The starting design was an 85-residue helical minibinder that lay against a YecA family protein from Enterobacterales, making contact through its first two helices and the loop between them.

Target sequence: MNNASLEERIYAINWNSSCTAYGPANDVPELLIQLASDDHEAAMTASHKLWCGLCHQHVSMAPAGYIALPFILEILDSADELLTVEILDILWGFAQCCIETGPHAPDYFEPTRERLIVELPRFSLLSEHSNELISQFASEIIKSLSQT

Starting binder sequence: MSENVTHEDKMKAKLLYRQQGILLPSEEYNREAIEALAEIFSLIRTGEASAEEAYEMFLDVLGEYMEKEGFDMEEVRREFMEQVQ

Backbone model:
């Protein structure tokens, strides 16, 4: 088990060496901290910015998305229902973008897809959630991961 | 964005935005468009706009962009109407 705090693990990474849809990923560590915070408004704002920057509105996944993925999955563990919907929207974007395979697909697509497949039991539970947005988005993630 | 806009309004706006394939050239433009769409969904939800009025407001925000980019406007309208119902 890694004993370092979430914040310590996030800031241990050289984010400037990776990219979002808008350029170097310098802003991602602060956005992840905000996403994890008790400040609901800051967390919701951060989720929108990550949705735009990491999966580009589901159009394309940036390499910083793969680096952020384990942190996003960890933050999902403690998210309230509203933030859960926002995080699932980001994860859905990753799953959709990483459907592409072959020699021209970015090299981080396959590991991203494999990491999400590990989480299928979790998404299956969420697909049965009483909150309809949670269940719908979890189902869309599962559907995307089933395509080859 | 008005205080009347709910999280559900925002999520409907993000869904429509993605389903229509809208991709404006900056995060700021994308955010502004999604916020305007969320306002439109709030007006539908409160009964302050009909689906037809909401579609005209949607076109005021994105219609020129979508026509210039070659979108099929019959399909755009159909997908919009499915989303608001």
């Amino acid at each position: 088990m890694n004993n370092a705090s979430l914040e310590e693990r996030i800031y241990a990474i050289n984010w400037n060496s990776s990219c979002t849809a808008y350029g170097p990923a310098n802003d991602v560590p602060e956005l992840l901290i905000q996403l994890a915070s008790d400040d609901h408004e800051a967390a919701m704002t951060a989720s929108h910015k990550l949705w735009c920057g990491l999966c580009h509105q589901h159009v394309s996944m940036a390499p910083a998305g793969y680096i952020a993925l384990p942190f996003i999955l960890e933050i999902l563990d403690s998210a309230d229902e509203l933030l859960t919907v926002e995080i699932l929207d980001i994860l859905w974007g990753f799953a959709q973008c990483c459907i592409e395979t072959g020699p021209h697909a970015p090299d981080y697509f396959e590991p991203t897809r494999e990491r999400l497949i590990v989480e299928l039991p979790r998404f299956s539970l969420l697909s049965e959630h009483s909150n309809e947005l949670i269940s719908q988005f979890a189902s869309e993630i599962i559907k995307s991961l089933s395509q080859t | 964005m008005s205080e009347n806009v709910t999280h559900e309004d925002k999520m409907k706006a993000k869904l429509l935005y993605r389903q229509q394939g809208i991709l404006l050239p900056s995060e700021e433009y994308n955010r502004e468009a999604i916020e305007a769409l969320a306002e439109i969904f709030s007006l539908i939800r409160t009964g302050e706009a009909s689906a037809e009025e909401a579609y005209e407001m949607f076109l005021d925000v994105l219609g020129e962009y979508m026509e210039k980019e070659g979108f099929d406007m019959e399909e755009v309208r159909r997908e919009f109407m499915e989303q608001v119902q």

Along binder helix 1, His7 hydrogen-bonded to target Glu86, and Met11 rested on a hydrophobic patch formed by target Val85, Leu133 and Phe137. Binder Lys14 paired with target Glu86 and Asp89, while binder Arg18 met target His58 and Trp92. Leu23 in the binder's loop and Glu27, Arg31 and Ile34 in its second helix completed the interface. All structures and outcomes were computed, and none was confirmed by experiment.

The first candidate, K14Y+R18H+E27Q, was predicted to engage the target less strongly than the start. It removed the positive charge that binder Lys14 had offered to target Glu86 and Asp89, and altered the side chains facing target His58 and Tyr22. Lost charge pairing was a plausible cause, but the new side chains could not be placed reliably.

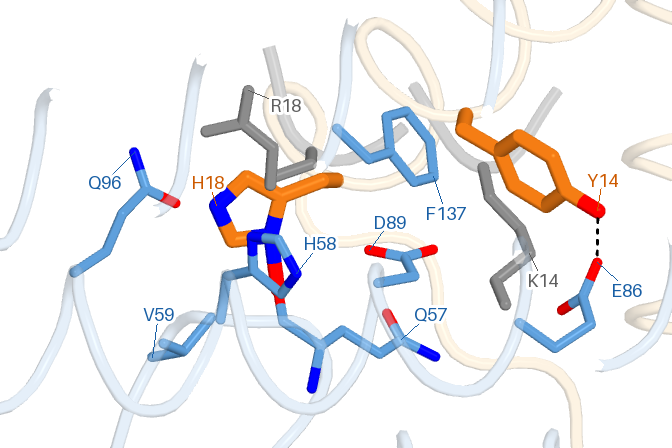
Binder substitutions K14Y and R18H, with old side chains in gray, new ones in orange and target residues, including His58, Glu86 and Asp89, in blue. The close-ups each come from a single predicted structure, whose polar contacts are dashed; the description keeps to bonds found in a majority of the models.

H7R gave a loss in predicted affinity. Binder His7 had nestled against target Leu82 and Val85 while hydrogen-bonding to Glu86. Arginine can pair with a glutamate, but its length may have suited this site less well than a compact ring. Its position in the complex remained uncertain.

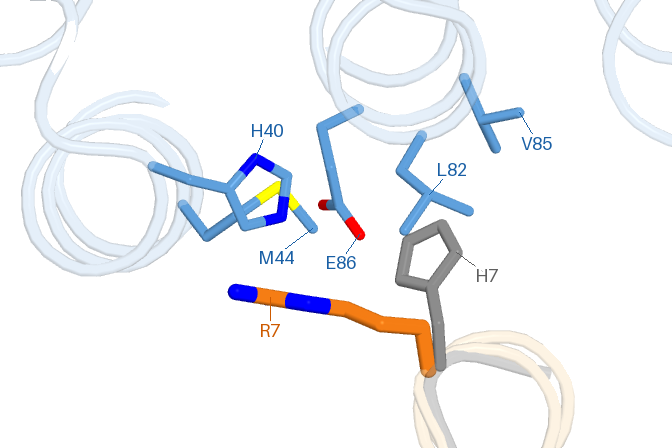
H7R overlaid on the earlier design's pose, near target Leu82, Val85 and Glu86.

Swapping in M11K+K14R left a weaker predicted binder, with no dependable bound structure. Lysine at binder position 11 introduced a charge where methionine had covered the target's hydrophobic patch, whereas arginine at position 14 preserved the existing charge. The former was the larger chemical change, although this candidate did not separate the two.

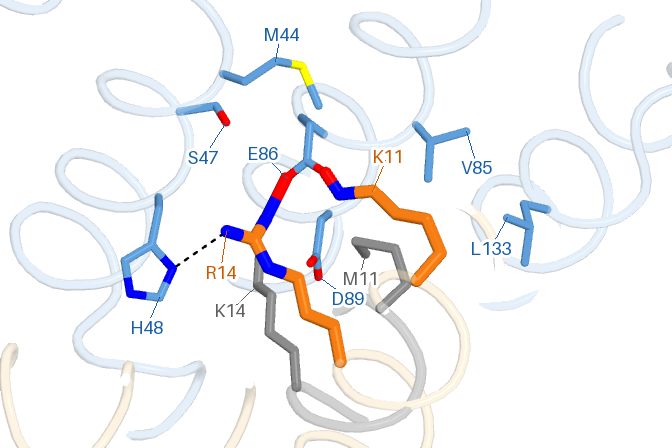
M11K and K14R beside target Val85, Glu86, Asp89 and Leu133.

With L15E+L23G+E27L, modelled engagement faded. Binder Leu15 had made no consistent contact, but Leu23 had leaned on target His56 and Val59, and binder Glu27 on target Tyr22 and Cys52. Glycine removed the loop's hydrophobic side chain and may have loosened the backbone, though the geometry was too uncertain to tell.

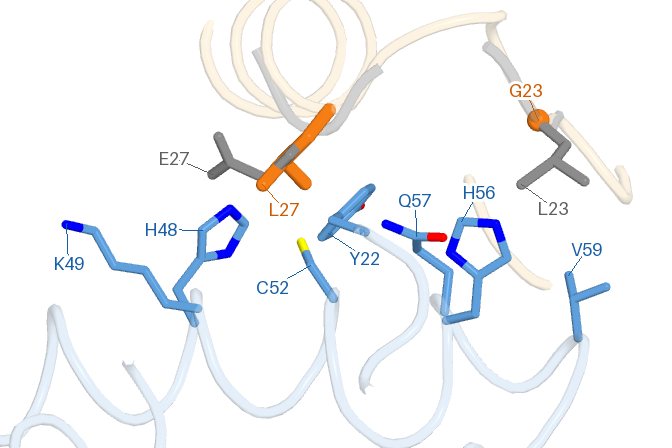
E27L and L23G overlaid on the earlier design's pose, near target Tyr22, Cys52, His56 and Val59.

R18V+I44A gave a large gain in predicted affinity and became the best design so far. Binder Val18 still touched target His58 and Trp92 but lacked arginine's hydrogen bond to His58, while binder position 44 made no steady contact before or after. The binder shifted, bringing its Glu8, Met11 and Leu15 against target Leu133, Glu86 and Trp92, respectively. Binder Lys14 lost its salt bridge to target Glu86, and helix 2 gave up packing against target Trp51 and Cys52. A better seating of helix 1 may have outweighed these losses, but neither substitution could be credited alone.

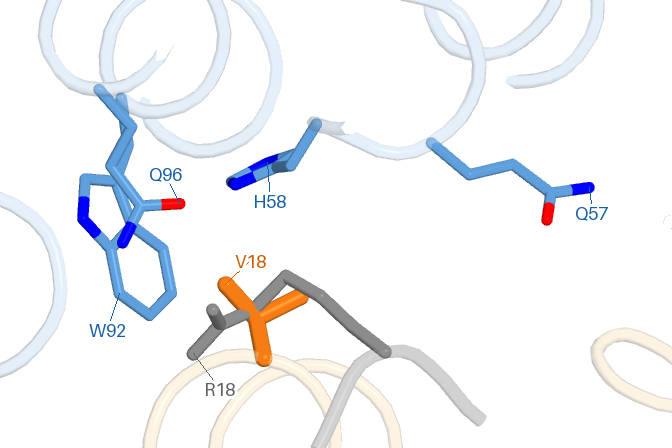
R18V among target Gln57, His58, Trp92 and Gln96.

Adding Q19M+I34Y to that design left a much weaker predicted binder. Binder Gln19 had hydrogen-bonded to target Glu140, which a methionine side chain cannot do, and binder Ile34 had only grazed target Trp51. Either the missing bond or tyrosine's bulk could have been responsible, and no reliable structure distinguished them.

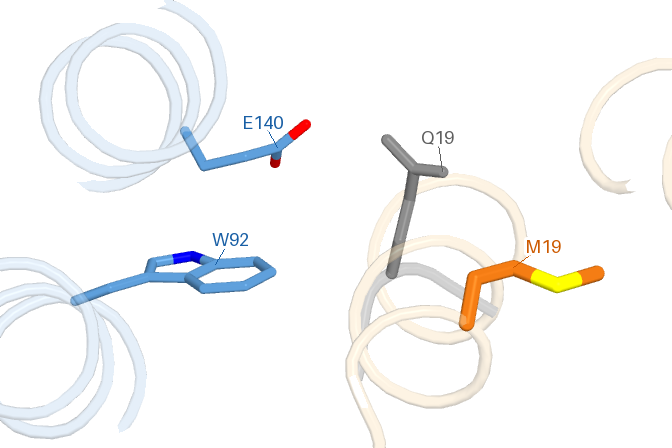
Q19M overlaid on the earlier design's pose, near target Trp92 and Glu140.

The M11K+V18Y candidate's engagement was predicted to decline. Binder Lys11 kept methionine's neighbours and formed salt bridges with target Glu86 and Asp89. Binder Tyr18 extended to target Trp51 and Gln57, and its backbone hydrogen-bonded to target Gln96. The added contacts did not explain the decline, which may have reflected the cost of stripping water from a charge beside target Leu133 and Phe137.

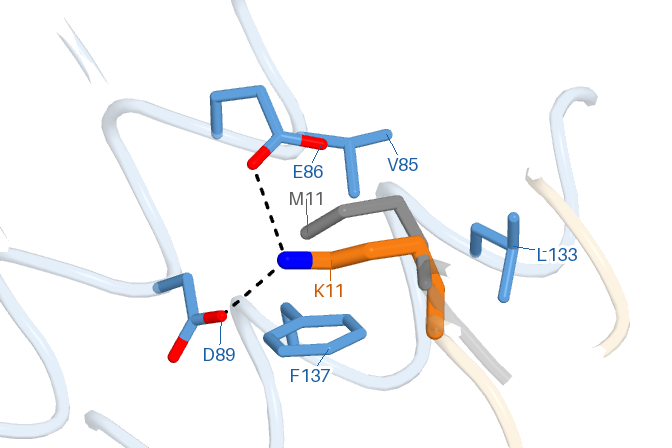
M11K among target Val85, Glu86, Asp89, Leu133 and Phe137.

H7I+V18I gave a large loss in predicted affinity, and its binding mode was unresolved. Isoleucine at binder position 7 could not reproduce histidine's hydrogen bond to target Glu86, while at position 18 it enlarged a branched side chain beside target His58 and Trp92. Either change could have contributed.

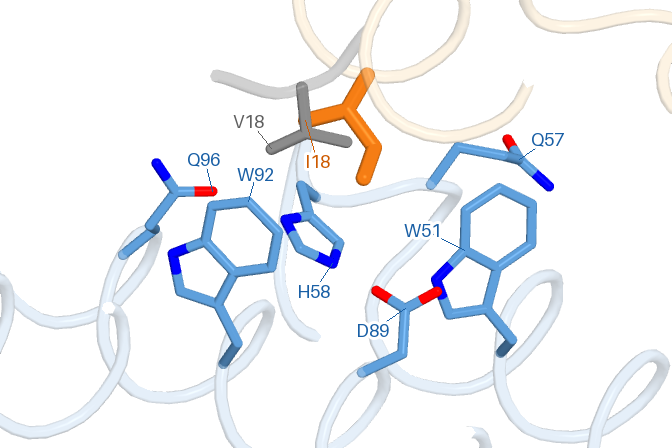
V18I near target Trp51, Gln57, His58 and Trp92.

With K14R+V18Y swapped in, the binder was expected to bind about as well as the best design so far, and the pair was not retained. Binder Arg14 stayed against target Trp51 and paired with both Glu86 and Asp89, where lysine had reached only Asp89. Binder Tyr18 added packing with target Trp51 and Gln57 and a hydrogen bond to the latter's backbone. These extra contacts brought no evident net benefit.

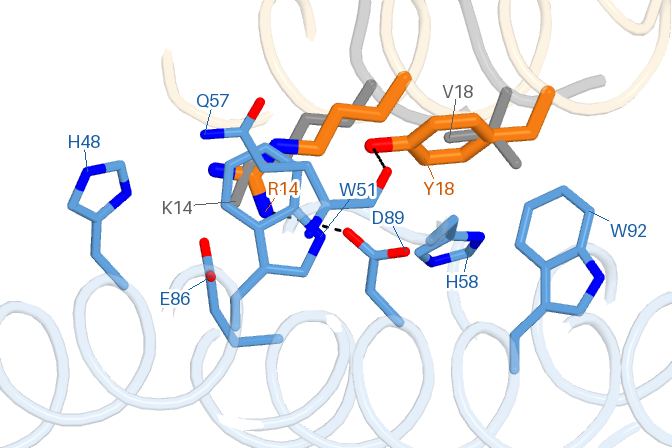
V18Y and K14R with target Trp51, Gln57, Glu86, Asp89 and Trp92.

Modelled engagement strengthened with L15F+V18Y+R31E, and all three substitutions were carried forward. Binder Phe15 kept leucine's contacts with target Trp92, Gln136 and Phe137 and also reached Glu140, which lost its hydrogen bond to binder Gln19. Binder Tyr18 spread across target Trp51, Gln57, His58 and Trp92. Binder Glu31 hydrogen-bonded to target Gln57, whereas the arginine it replaced had by then no steady partner. Aromatic rings plausibly suited this aromatic-rich surface, though the gain belonged to the combination.

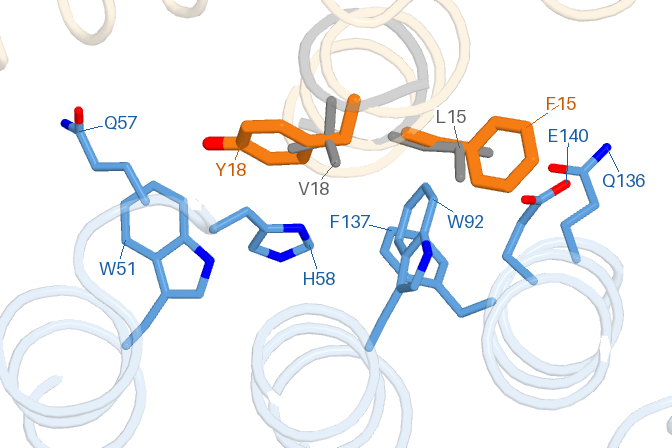
L15F and V18Y against target Trp51, His58, Trp92 and Phe137.

Y29E gave a gain in predicted affinity and was incorporated into the best design so far. Neither tyrosine nor glutamate at this position in binder helix 2 touched the target consistently, and binder Glu31 lost its hydrogen bond to target Gln57. The contacts therefore did not account for the improvement.

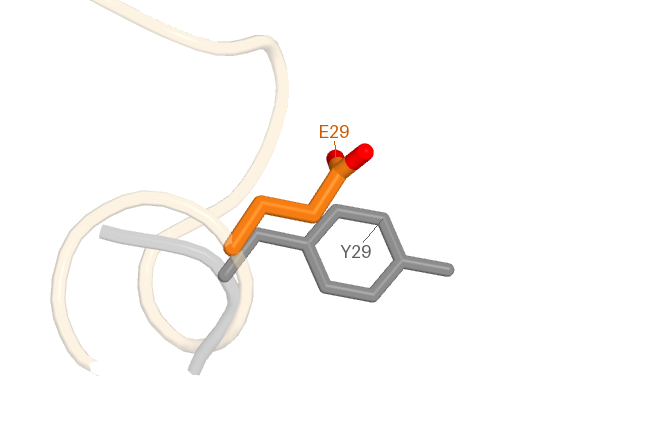
Y29E on the binder, with no target residue close enough to be drawn.

Swapping in F15W+E27A+E31D produced a far weaker predicted binder. Binder Trp15 kept phenylalanine's partners and added a hydrogen bond to target Glu140, while binder Asp31 only brushed the target. Binder Ala27, however, lost the bonds that glutamate had made to target Tyr22 and, through its backbone, to Gln57. Binder Gln83 also lost its bond to target Gln136. These losses, or strain from the larger ring, may have driven the result.

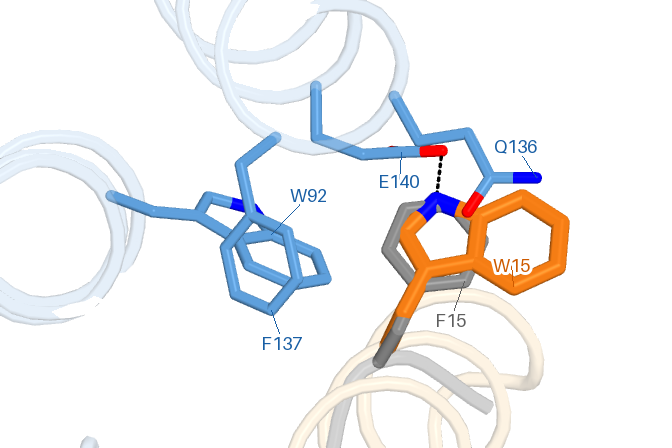
F15W beside target Trp92, Gln136, Phe137 and Glu140.

The F15I+E27H+N30H candidate's engagement was predicted to fall sharply. Binder Ile15 no longer reached target Trp92 or Glu140. Binder His27 hydrogen-bonded to target Gln57 but not to Tyr22, and binder His30 gained contact with target Val59. As in the preceding candidate, both Phe15 and Glu27 of the binder had been replaced, so their contributions remained entangled.

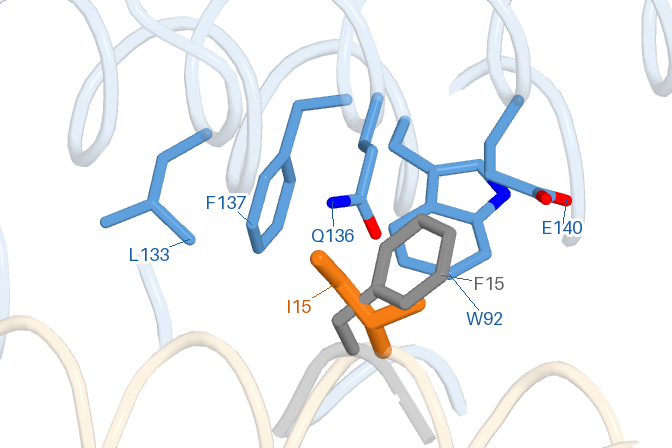
F15I near target Trp92, Gln136, Phe137 and Glu140.

F15H alone gave a loss in predicted affinity. Binder His15 touched the same residues as phenylalanine and added hydrogen bonds to target Gln136 and Glu140, although binder Gln83 lost its own bond to target Gln136. This suggested that a nonpolar ring against target Trp92 and Phe137 was worth more than polar bonds at the edge of the site.

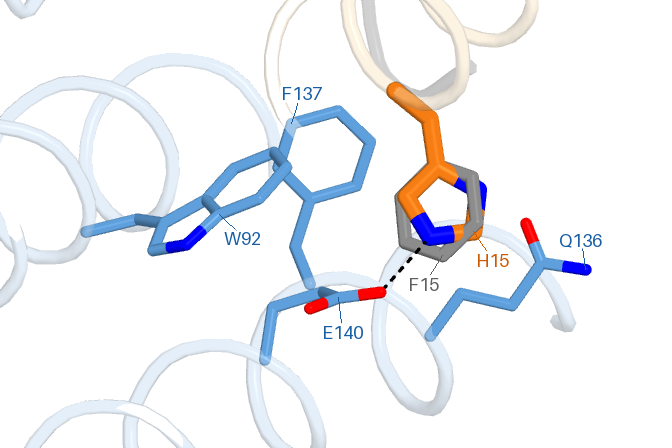
F15H among target Trp92, Gln136, Phe137 and Glu140.

Introducing M11K by itself made the binder much weaker in the prediction. Binder Lys11 again formed salt bridges with target Glu86 and Asp89, while binder His7 lost contact with target Leu82 and binder Glu27 its backbone bond to target Gln57. Charge pairing apparently could not repay the cost of placing an ammonium group beside target Val85, Leu133 and Phe137, a patch suited to flexible, nonpolar methionine.

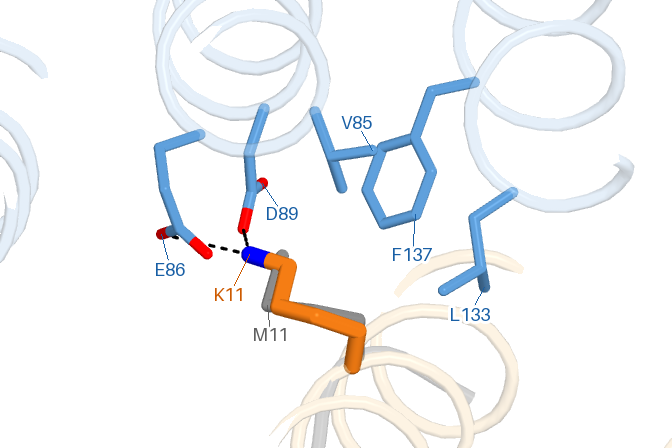
M11K with target Val85, Glu86, Asp89, Leu133 and Phe137.

With H7Y, computed engagement dropped steeply. Binder Tyr7 retained a hydrogen bond to target Glu86, added one to the backbone of target Leu82 and reached Leu133, while binder Met11 lost contact with target Glu86. The larger ring may have disturbed nearby packing, but the contacts offered little explanation for so large a drop.

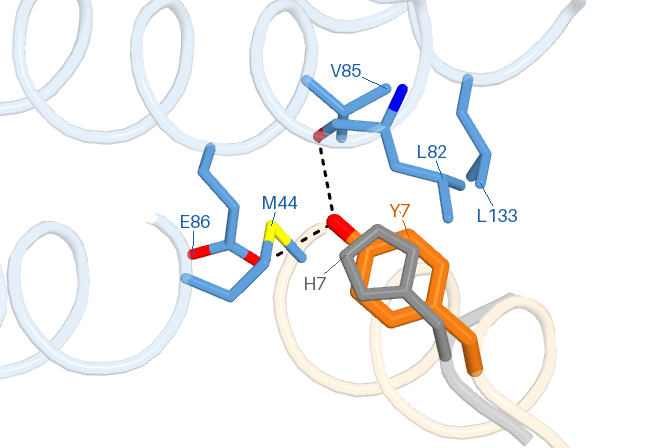
H7Y beside target Met44, Leu82, Glu86 and Leu133.

E31L left predicted affinity about level with the best design so far and was not kept. Binder Glu31 had only skimmed target Gln57, whereas leucine rested against both Gln57 and Trp51 of the target. The similar outcome for such different side chains suggested that this position contributed little.

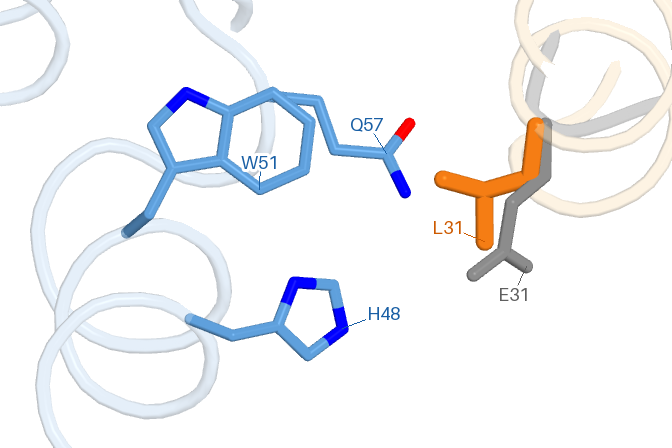
E31L near target His48, Trp51 and Gln57.

Swapping in E3R+M11R+F15R yielded a far weaker predicted binder that could not be placed on the target with confidence. Binder Glu3, in a loop, had made no lasting contact, but binder Met11 and Phe15 had together covered target Val85, Trp92, Leu133 and Phe137. Replacing both with charged side chains probably disrupted the hydrophobic centre of the interface.

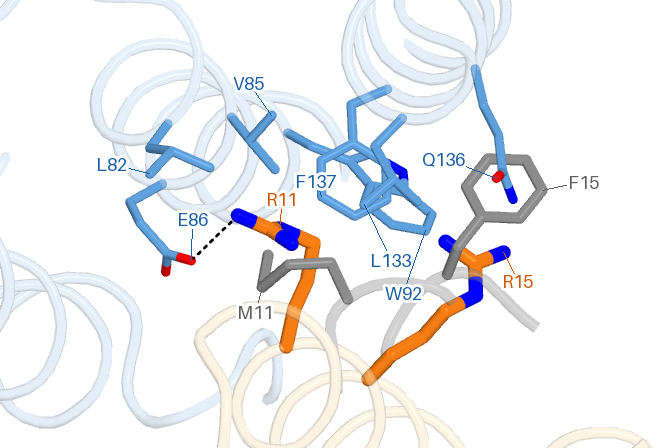
M11R and F15R with target Val85, Trp92, Leu133 and Phe137.

The best design overall was the one obtained on adding Y29E. It differed from the start by L15F+R18Y+Y29E+R31E+I44A, was predicted to bind far better, and had a confidently modelled interface.

Final binder sequence: MSENVTHEDKMKAKFLYYQQGILLPSEEENEEAIEALAEIFSLARTGEASAEEAYEMFLDVLGEYMEKEGFDMEEVRREFMEQVQ

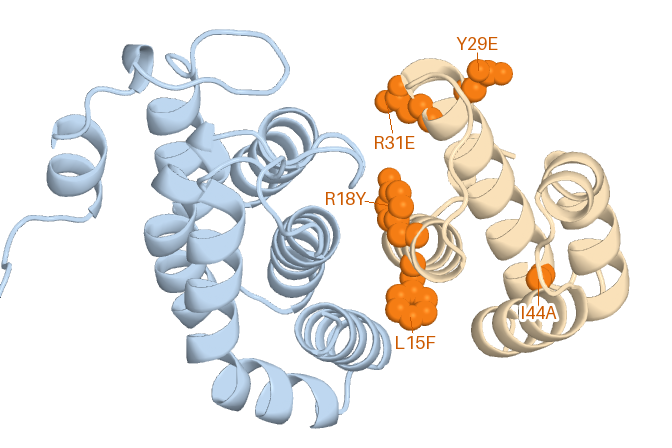
The whole final complex, with the target in pale blue, the binder in pale orange and side chains that differ from the start as orange spheres.

Overall, the predictions favoured a binder whose first helix carried the interface with uncharged side chains at its centre: methionine at position 11 on target Val85, Leu133 and Phe137, phenylalanine at 15 on target Trp92 and Phe137, and tyrosine at 18 among target Trp51, His58 and Trp92, though the tyrosine was never tested alone. Polar contacts framed this centre, with a compact histidine at binder position 7 bonding to target Glu86 and a positive side chain at 14 pairing with target Asp89. Binder Glu27 bonded to target Tyr22 and Gln57, and binder Gln83 to target Gln136, although neither contribution was isolated. Binder position 31 accepted glutamate or leucine, and position 29 favoured glutamate over tyrosine without any steady contact.

The predictions disfavoured positive charge at binder position 11, a polar ring at 15 and the larger arginine or tyrosine at 7, and every combination that replaced binder Glu27 fared worse. Added hydrogen bonds and salt bridges were a poor guide to predicted affinity, particularly when they came at the expense of nonpolar side chains over the target's hydrophobic surface.